Side-chain changes in a minibinder against a Pseudomonas DUF1824 protein

The target was a DUF1824 family protein from Pseudomonas, possibly a single domain of it. The starting binder was a 63-residue miniprotein with two helices at the interface. All structures and effects described here were computed, with each verdict resting on a predicted complex and none on an assay.

Target sequence: MDTCQSFSTVEIKNLVFQHLCDCSPAQQVVFAACRVPFYACTRLRFGEPEDVLVVAELPNGILYFGEGDEGFGLGLPDGQGRLHCQGQYALALTQALSRAGFHR

Starting binder sequence: PPLTPEERRFLEEAAEKGRATRARIQRELRYARKQGNPEMHARASDALIIIQQALDVIQDLLA

Co-folded model of the target and the binder:
């Protein structure tokens, strides 16, 4: 197994908490409403698969954390259990929420 | 500042998702009570407070 260890659930929860401190109060409540128990998913970017961790299911897209990116991104489900990358990735949480269409 | 139509739809759907999340947490509370697991119960109780506060704020924004 690769020595590059996956982030644990606790580590991701702590990182989300850190990022939420930079989000507006409105963004924080939107995230709280849309958060899900974390689950793994495959992101496709230019046809290249990468494992990502889904942290919220927003009205306009699936919010994920990319361990390789060390940041957040948005994806659209493809009906096959994969996520197609929607725009920029490796974002701060507040940036990802803004790009999902909620700027408050 | 008034909500744009897009922001309103976003918040309405977020509230719907939040109500589903609240229901899941309520089931987790019932499970924790059956198991006699105080740590699980405390975590679910804290999560319930957070989700209810989030729903209250979303409702205020939609008003």
């Amino acid at each position: 197994m690769d020595t590059c260890q996956s982030f644990s659930t606790v580590e991701i929860k702590n990182l989300v908490f850190q990022h939420l401190c930079d989000c507006s109060p409105a963004q924080q409540v939107v995230f709280a409403a849309c958060r899900v128990p974390f689950y793994a998913c495959t992101r496709l970017r230019f046809g290249e698969p990468e494992d990502v961790l889904v942290v919220a299911e927003l009205p306009n897209g699936i919010l994920y954390f990319g361990e390789g990116d060390e940041g957040f991104g948005l994806g659209l489900p493809d009906g096959q259990g994969r996520l197609h990358c929607q725009g920029q990735y490796a974002l701060a949480l507040t940036q990802a929420l803004s790009r999902a269409g909620f700027h408050r | 500042p008034p909500l744009t139509p897009e922001e309103r739809r976003f918040l309405e759907e977020a509230a719907e998702k939040g109500r589903a999340t609240r229901a899941r947490i309520q089931r987790e509370l019932r499970y924790a009570r059956k198991q006699g697991n105080p740590e699980m119960h405390a975590r679910a109780s804290d999560a319930l407070i957070i989700i209810q506060q989030a729903l209250d704020v979303i409702q205020d924004l939609l008003a």

The site on the target combined a largely nonpolar helical surface (including V29, V30, A32, A33 and C34) with strand residues E57 and L58, helical A100, and loop residues including P37, P59, N60, F102 and R104. The binder's N-terminal loop and first helix ran from target R104 to P37, with binder F10 lying against V30, P59, N60, A100 and F102. Its second helix covered target V29 and A33. Each mutant was made from the best design so far and compared with it.

(1) The first mutant carried R24F in the binder's first helix, and its predicted affinity fell far below that of the starting design. R24 had packed against target P37. Aromatic rings often stack well on proline, but this mutant yielded no reliable complex, suggesting that the reach, flexibility or charge of arginine mattered here. The change was discarded.

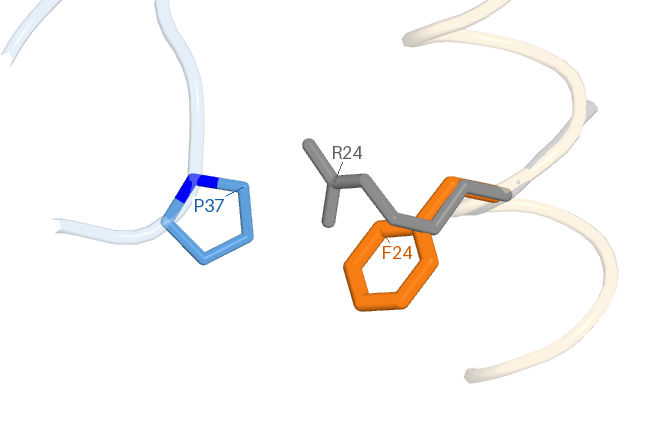
R24F overlaid on the earlier design's pose beside target P37, with the old side chain in gray, the new one in orange and target residues in blue. Throughout, dashed lines are the polar contacts of just the one model drawn; the discussion ignores those that don't recur across predictions.

(2) The binder bearing R24W was predicted to engage the target far less tightly than the best design so far. Tryptophan offered target P37 a broader ring, yet again no dependable pose emerged. Both aromatic replacements removed a positive charge and introduced rigid bulk, so either could have been responsible. R24 was retained.

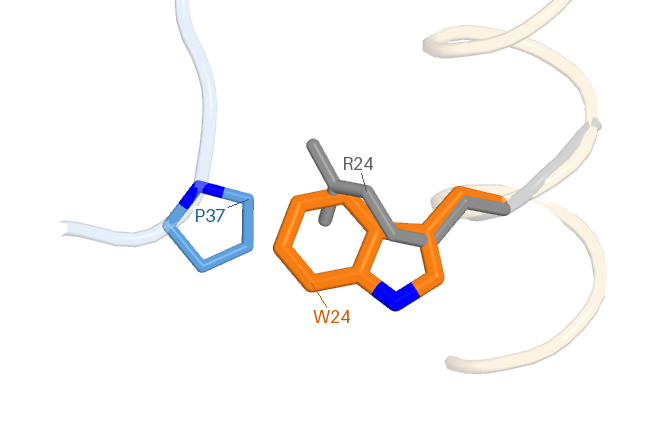
R24W overlaid on the earlier design's pose, with target P37.

(3) The predicted outcome for L3Q with L11N, relative to the best design so far, was a large loss. Binder L3, in the N-terminal loop, had rested on target R104, and L11, in the first helix, on target F102. The mutant could not be placed with confidence. Polar amides are plausibly poor substitutes for leucine against an aromatic ring or the hydrocarbon stem of arginine, although the two effects could not be separated. Both leucines stayed.

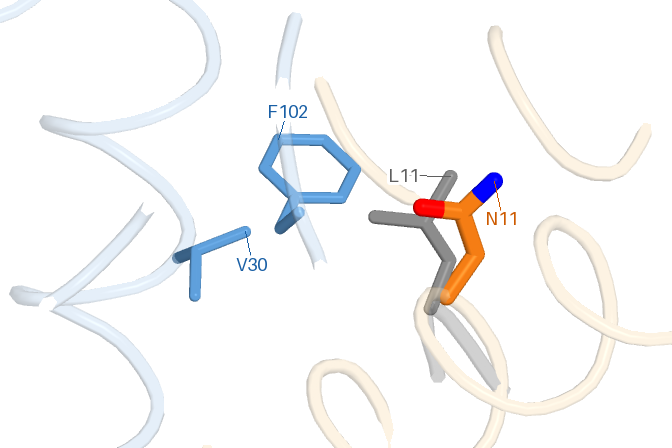
L11N overlaid on the earlier design's pose, with target V30 and F102.

(4) With A14W, computed binding came out much weaker than for the best design so far. Binder A14, in the first helix, had only grazed target A33, C34 and P59. Such light contact can indicate either an unfilled pocket or a close approach with little spare room. The lack of a credible pose with tryptophan pointed toward the latter, and alanine was kept.

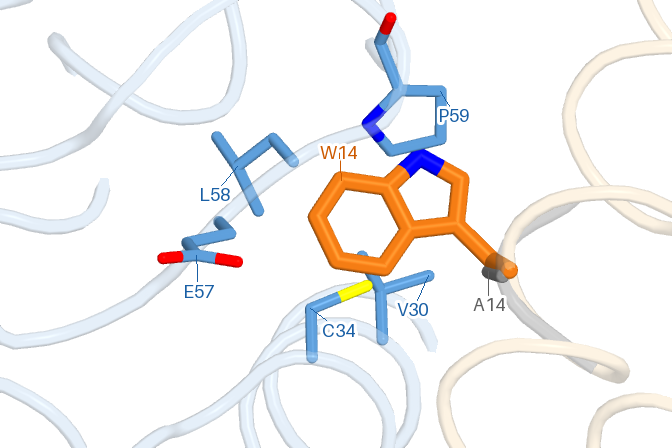
A14W overlaid on the earlier design's pose, with target V30, C34, E57, L58 and P59.

(5) The mutant combining E13G and A47G was predicted to bind better. In the binder's first helix, E13 had packed against target P59, which glycine only brushed, and binder K17 also lost its contact with that proline. Position 47, in the second helix, made no consistent target contact before or after. The contacts therefore did not explain the gain, and neither change could be credited alone. Both were carried forward in the new best design.

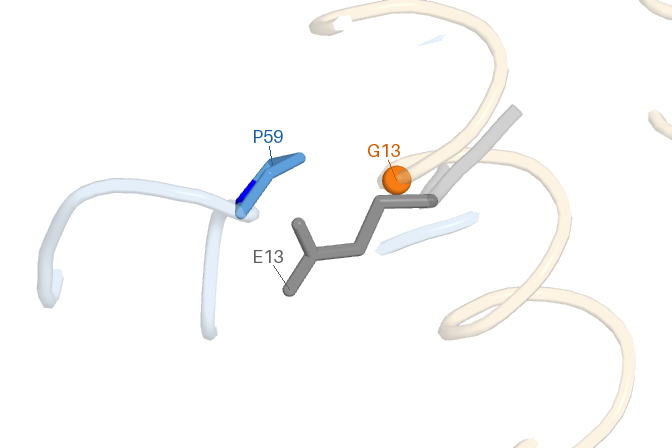
E13G, shown with target P59.

(6) The next mutant carried G13A, and its predicted affinity decreased relative to the best design so far. The added methyl group restored packing on target P59, and binder A54 picked up contact with target V29. Alanine also usually stabilizes a helix better than glycine does. Since both glutamate and alanine had pressed on P59 in less favored designs, one inference was that the helix sat better without a side chain there. G13 remained.

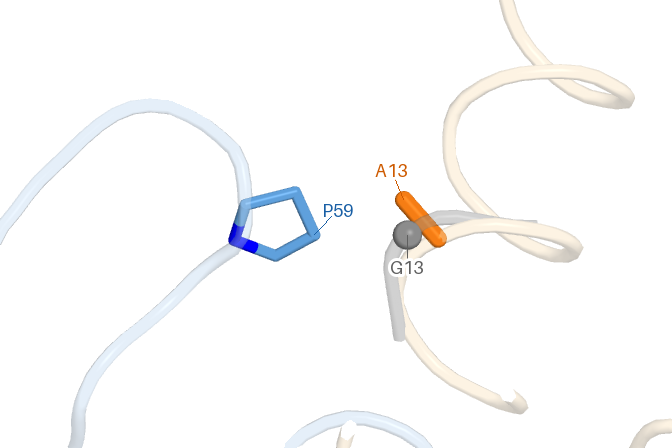
G13A, shown with target P59.

(7) The binder bearing A14V and K17D was expected to engage the target much less tightly than the best design so far. In its first helix, A14 had lightly touched target A33, C34 and P59, while K17 lay against target C34. No trustworthy complex was obtained. Branched valine may have crowded the surface, and aspartate placed a short acidic group near target E57, but the pair did not reveal each change's share. Neither was adopted.

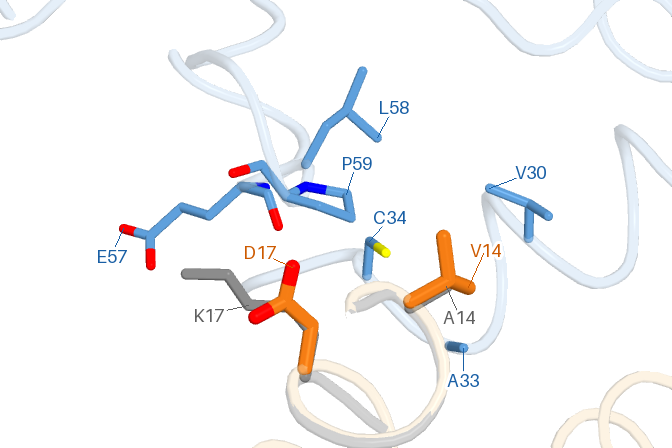
A14V and K17D overlaid on the earlier design's pose, with target V30, A33, C34, E57, L58 and P59.

(8) For E7Y, the modelled result against the best design so far was a large loss. Binder E7, early in the first helix, had both packed against target R104 and formed a salt bridge with it. Tyrosine can stack on arginine but supplies no complementary charge, and the mutant had no well-defined pose. The ion pair appeared important, and E7 was kept.

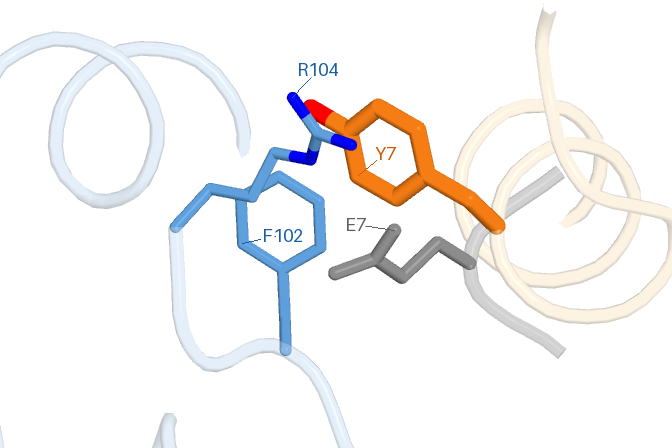
E7Y overlaid on the earlier design's pose, with target F102 and R104.

(9) With A14D, predicted binding came out far weaker than for the best design so far. Alanine's light contact with target A33, C34 and P59 gave way to an uncertain placement of the binder. Burying a carboxylate against this nonpolar patch would be costly, but size was the explanation common to tryptophan, valine and aspartate, all larger than alanine. A14 stayed.

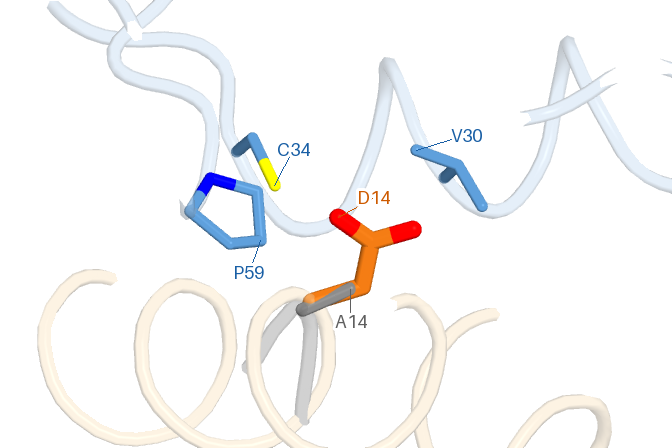
A14D overlaid on the earlier design's pose, with target V30, C34 and P59.

(10) The K17G mutant was predicted to bind much worse. Binder K17 had packed on target C34, and without it no convincing complex formed in the prediction. Glycine, like the earlier aspartate, lacked both the long hydrocarbon segment suited to that packing and a positive charge to complement nearby target E57. A further glycine may also have loosened the helix. The lysine was retained.

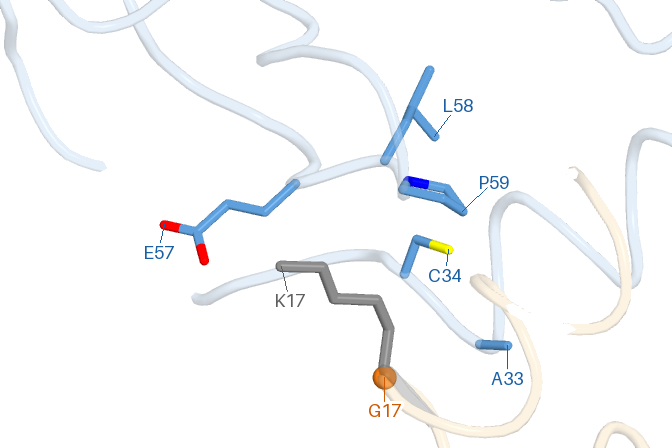
K17G overlaid on the earlier design's pose, with target A33, C34, E57, L58 and P59.

(11) This mutant carried V57A in the binder's second helix, and its computed affinity increased relative to the best design so far. Alanine preserved the packing that valine had made on target V29, while binder A54 gained contacts with target A32 and A33. The smaller side chain probably let the two helical surfaces settle closer together. V57A joined E13G and A47G in the new best design.

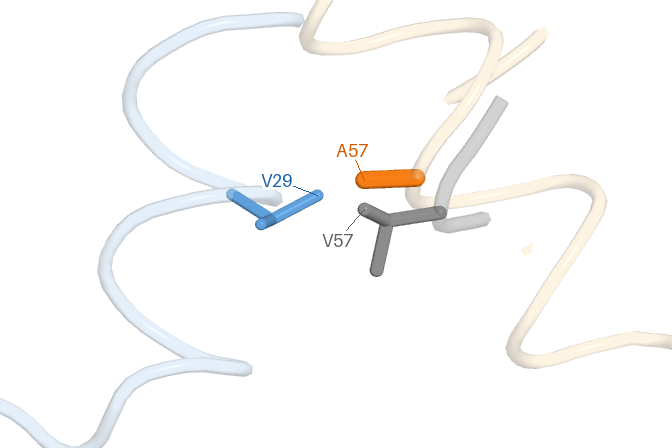
V57A, shown with target V29.

(12) The binder bearing Q26R was predicted to engage the target about as tightly as the best design so far. Neither glutamine nor arginine at this position in the first helix made a steady target contact. Binder R24 lost its packing on target P37 without an evident penalty, so that contact alone probably did not account for the earlier sensitivity of position 24. The change was not carried forward.

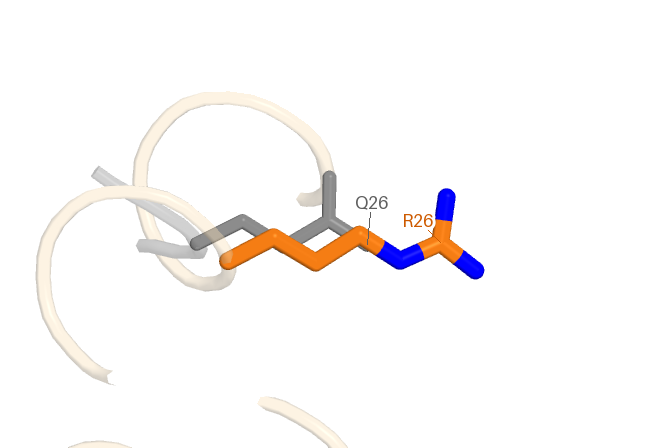
Q26R, with no target residue close enough to be drawn.

(13) The predicted outcome for E7Q with I51T was a large loss against the best design so far. The first change removed the charge with which binder E7 paired with target R104. The second put a smaller, more polar residue in the second helix, where I51 had packed on target A33. Either could have explained the absence of a reliable pose, and both were set aside.

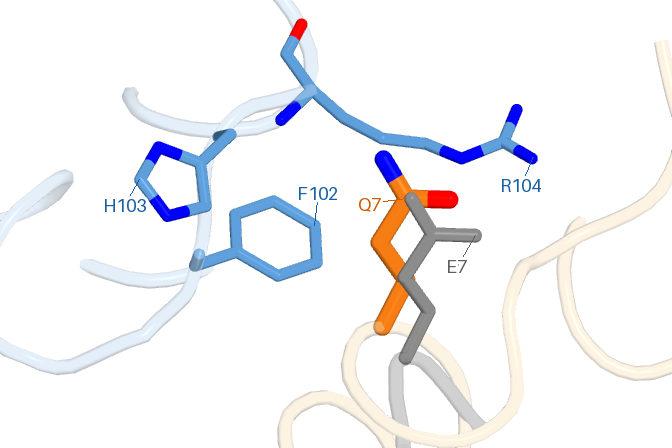
E7Q overlaid on the earlier design's pose, with target F102, H103 and R104.

(14) With E7Q alone, modelled binding came out far weaker than for the best design so far. Glutamine nearly matches glutamate in size and can hydrogen-bond, but it cannot form the salt bridge to target R104, and the pose was again uncertain. Together with E7Y, this implicated the negative charge, and E7 was kept. Because E7Q sufficed for a large loss, the effect of I51T remained unknown.

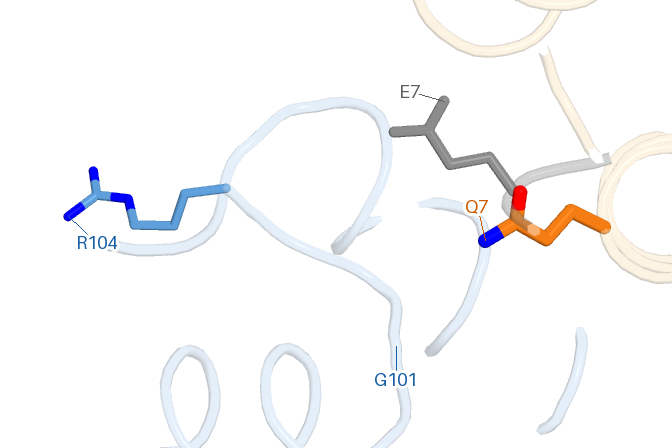
E7Q, shown with target G101 and R104.

(15) The T21S mutant was predicted to bind better. Binder T21, in the first helix, had hydrogen-bonded to the backbone of target A33 in the starting design, but by this stage it only skimmed A33 and R35, as did serine. The contacts thus offered no explanation, although shedding a methyl group while keeping the hydroxyl may have eased the fit. T21S was carried forward.

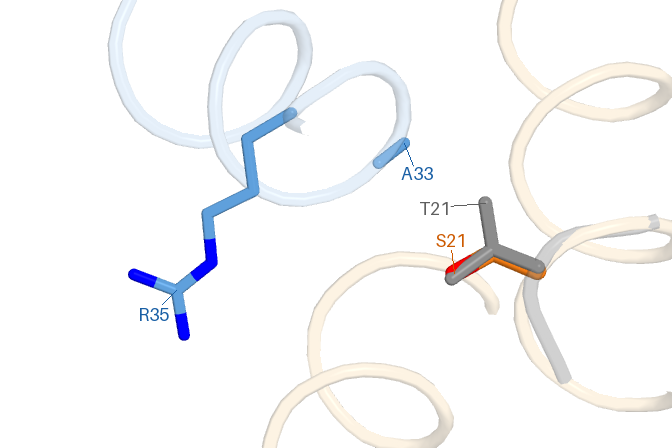
T21S, shown with target A33 and R35.

(16) With G18V on the binder, predicted affinity dropped far below that of the best design so far. G18, in the first helix, lay just within reach of target A33 and had made a backbone-to-backbone hydrogen bond with it in the starting design. Valine gave no credible pose, probably because so close an approach left no room for a branched side chain. Glycine was retained.

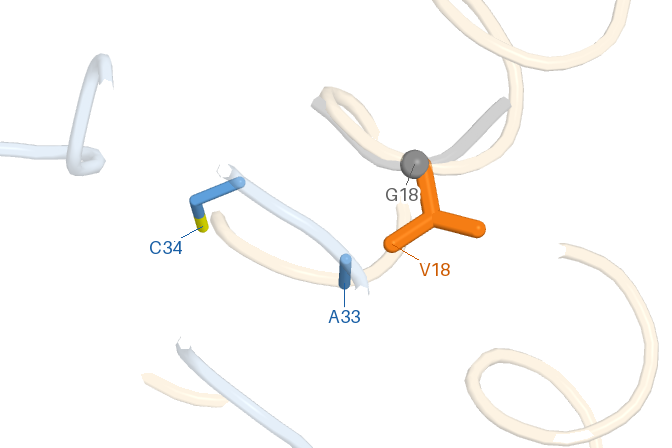
G18V overlaid on the earlier design's pose, with target A33 and C34.

The best design overall carried E13G, T21S, A47G and V57A. Its interface was confidently modelled, and it was predicted to bind far better than the starting design.

Final binder sequence: PPLTPEERRFLEGAAEKGRASRARIQRELRYARKQGNPEMHARASDGLIIIQQALDAIQDLLA

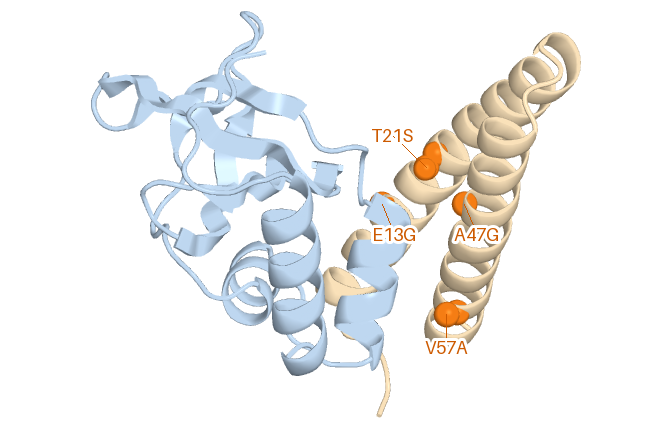
The final complex, with the target in pale blue, the binder in pale orange and side chains that differ from the start as orange spheres.

The predictions favored a binder with a negative charge at position 7, paired with target R104, and long basic side chains at 17, against target C34 and E57, and at 24, beside target P37. Nonpolar residues carried most of the remaining interface: binder L3 on target R104, F10 and L11 around target F102, I51 and A54 on target A33, and A57 and I58 on target V29. Of these, F10, A54 and I58 were never varied, and L3, L11 and I51 only in paired changes.

Where the binder passed close to the target, the predictions favored small residues: glycine at 13 and 18, alanine at 14 and 57, and serine at 21. They argued against enlarging positions 13, 14 or 18, neutralizing E7, removing the K17 side chain or placing an aromatic ring at 24. Every accepted change made a side chain smaller, suggesting that this target rewarded a close fit around existing anchors more than added bulk.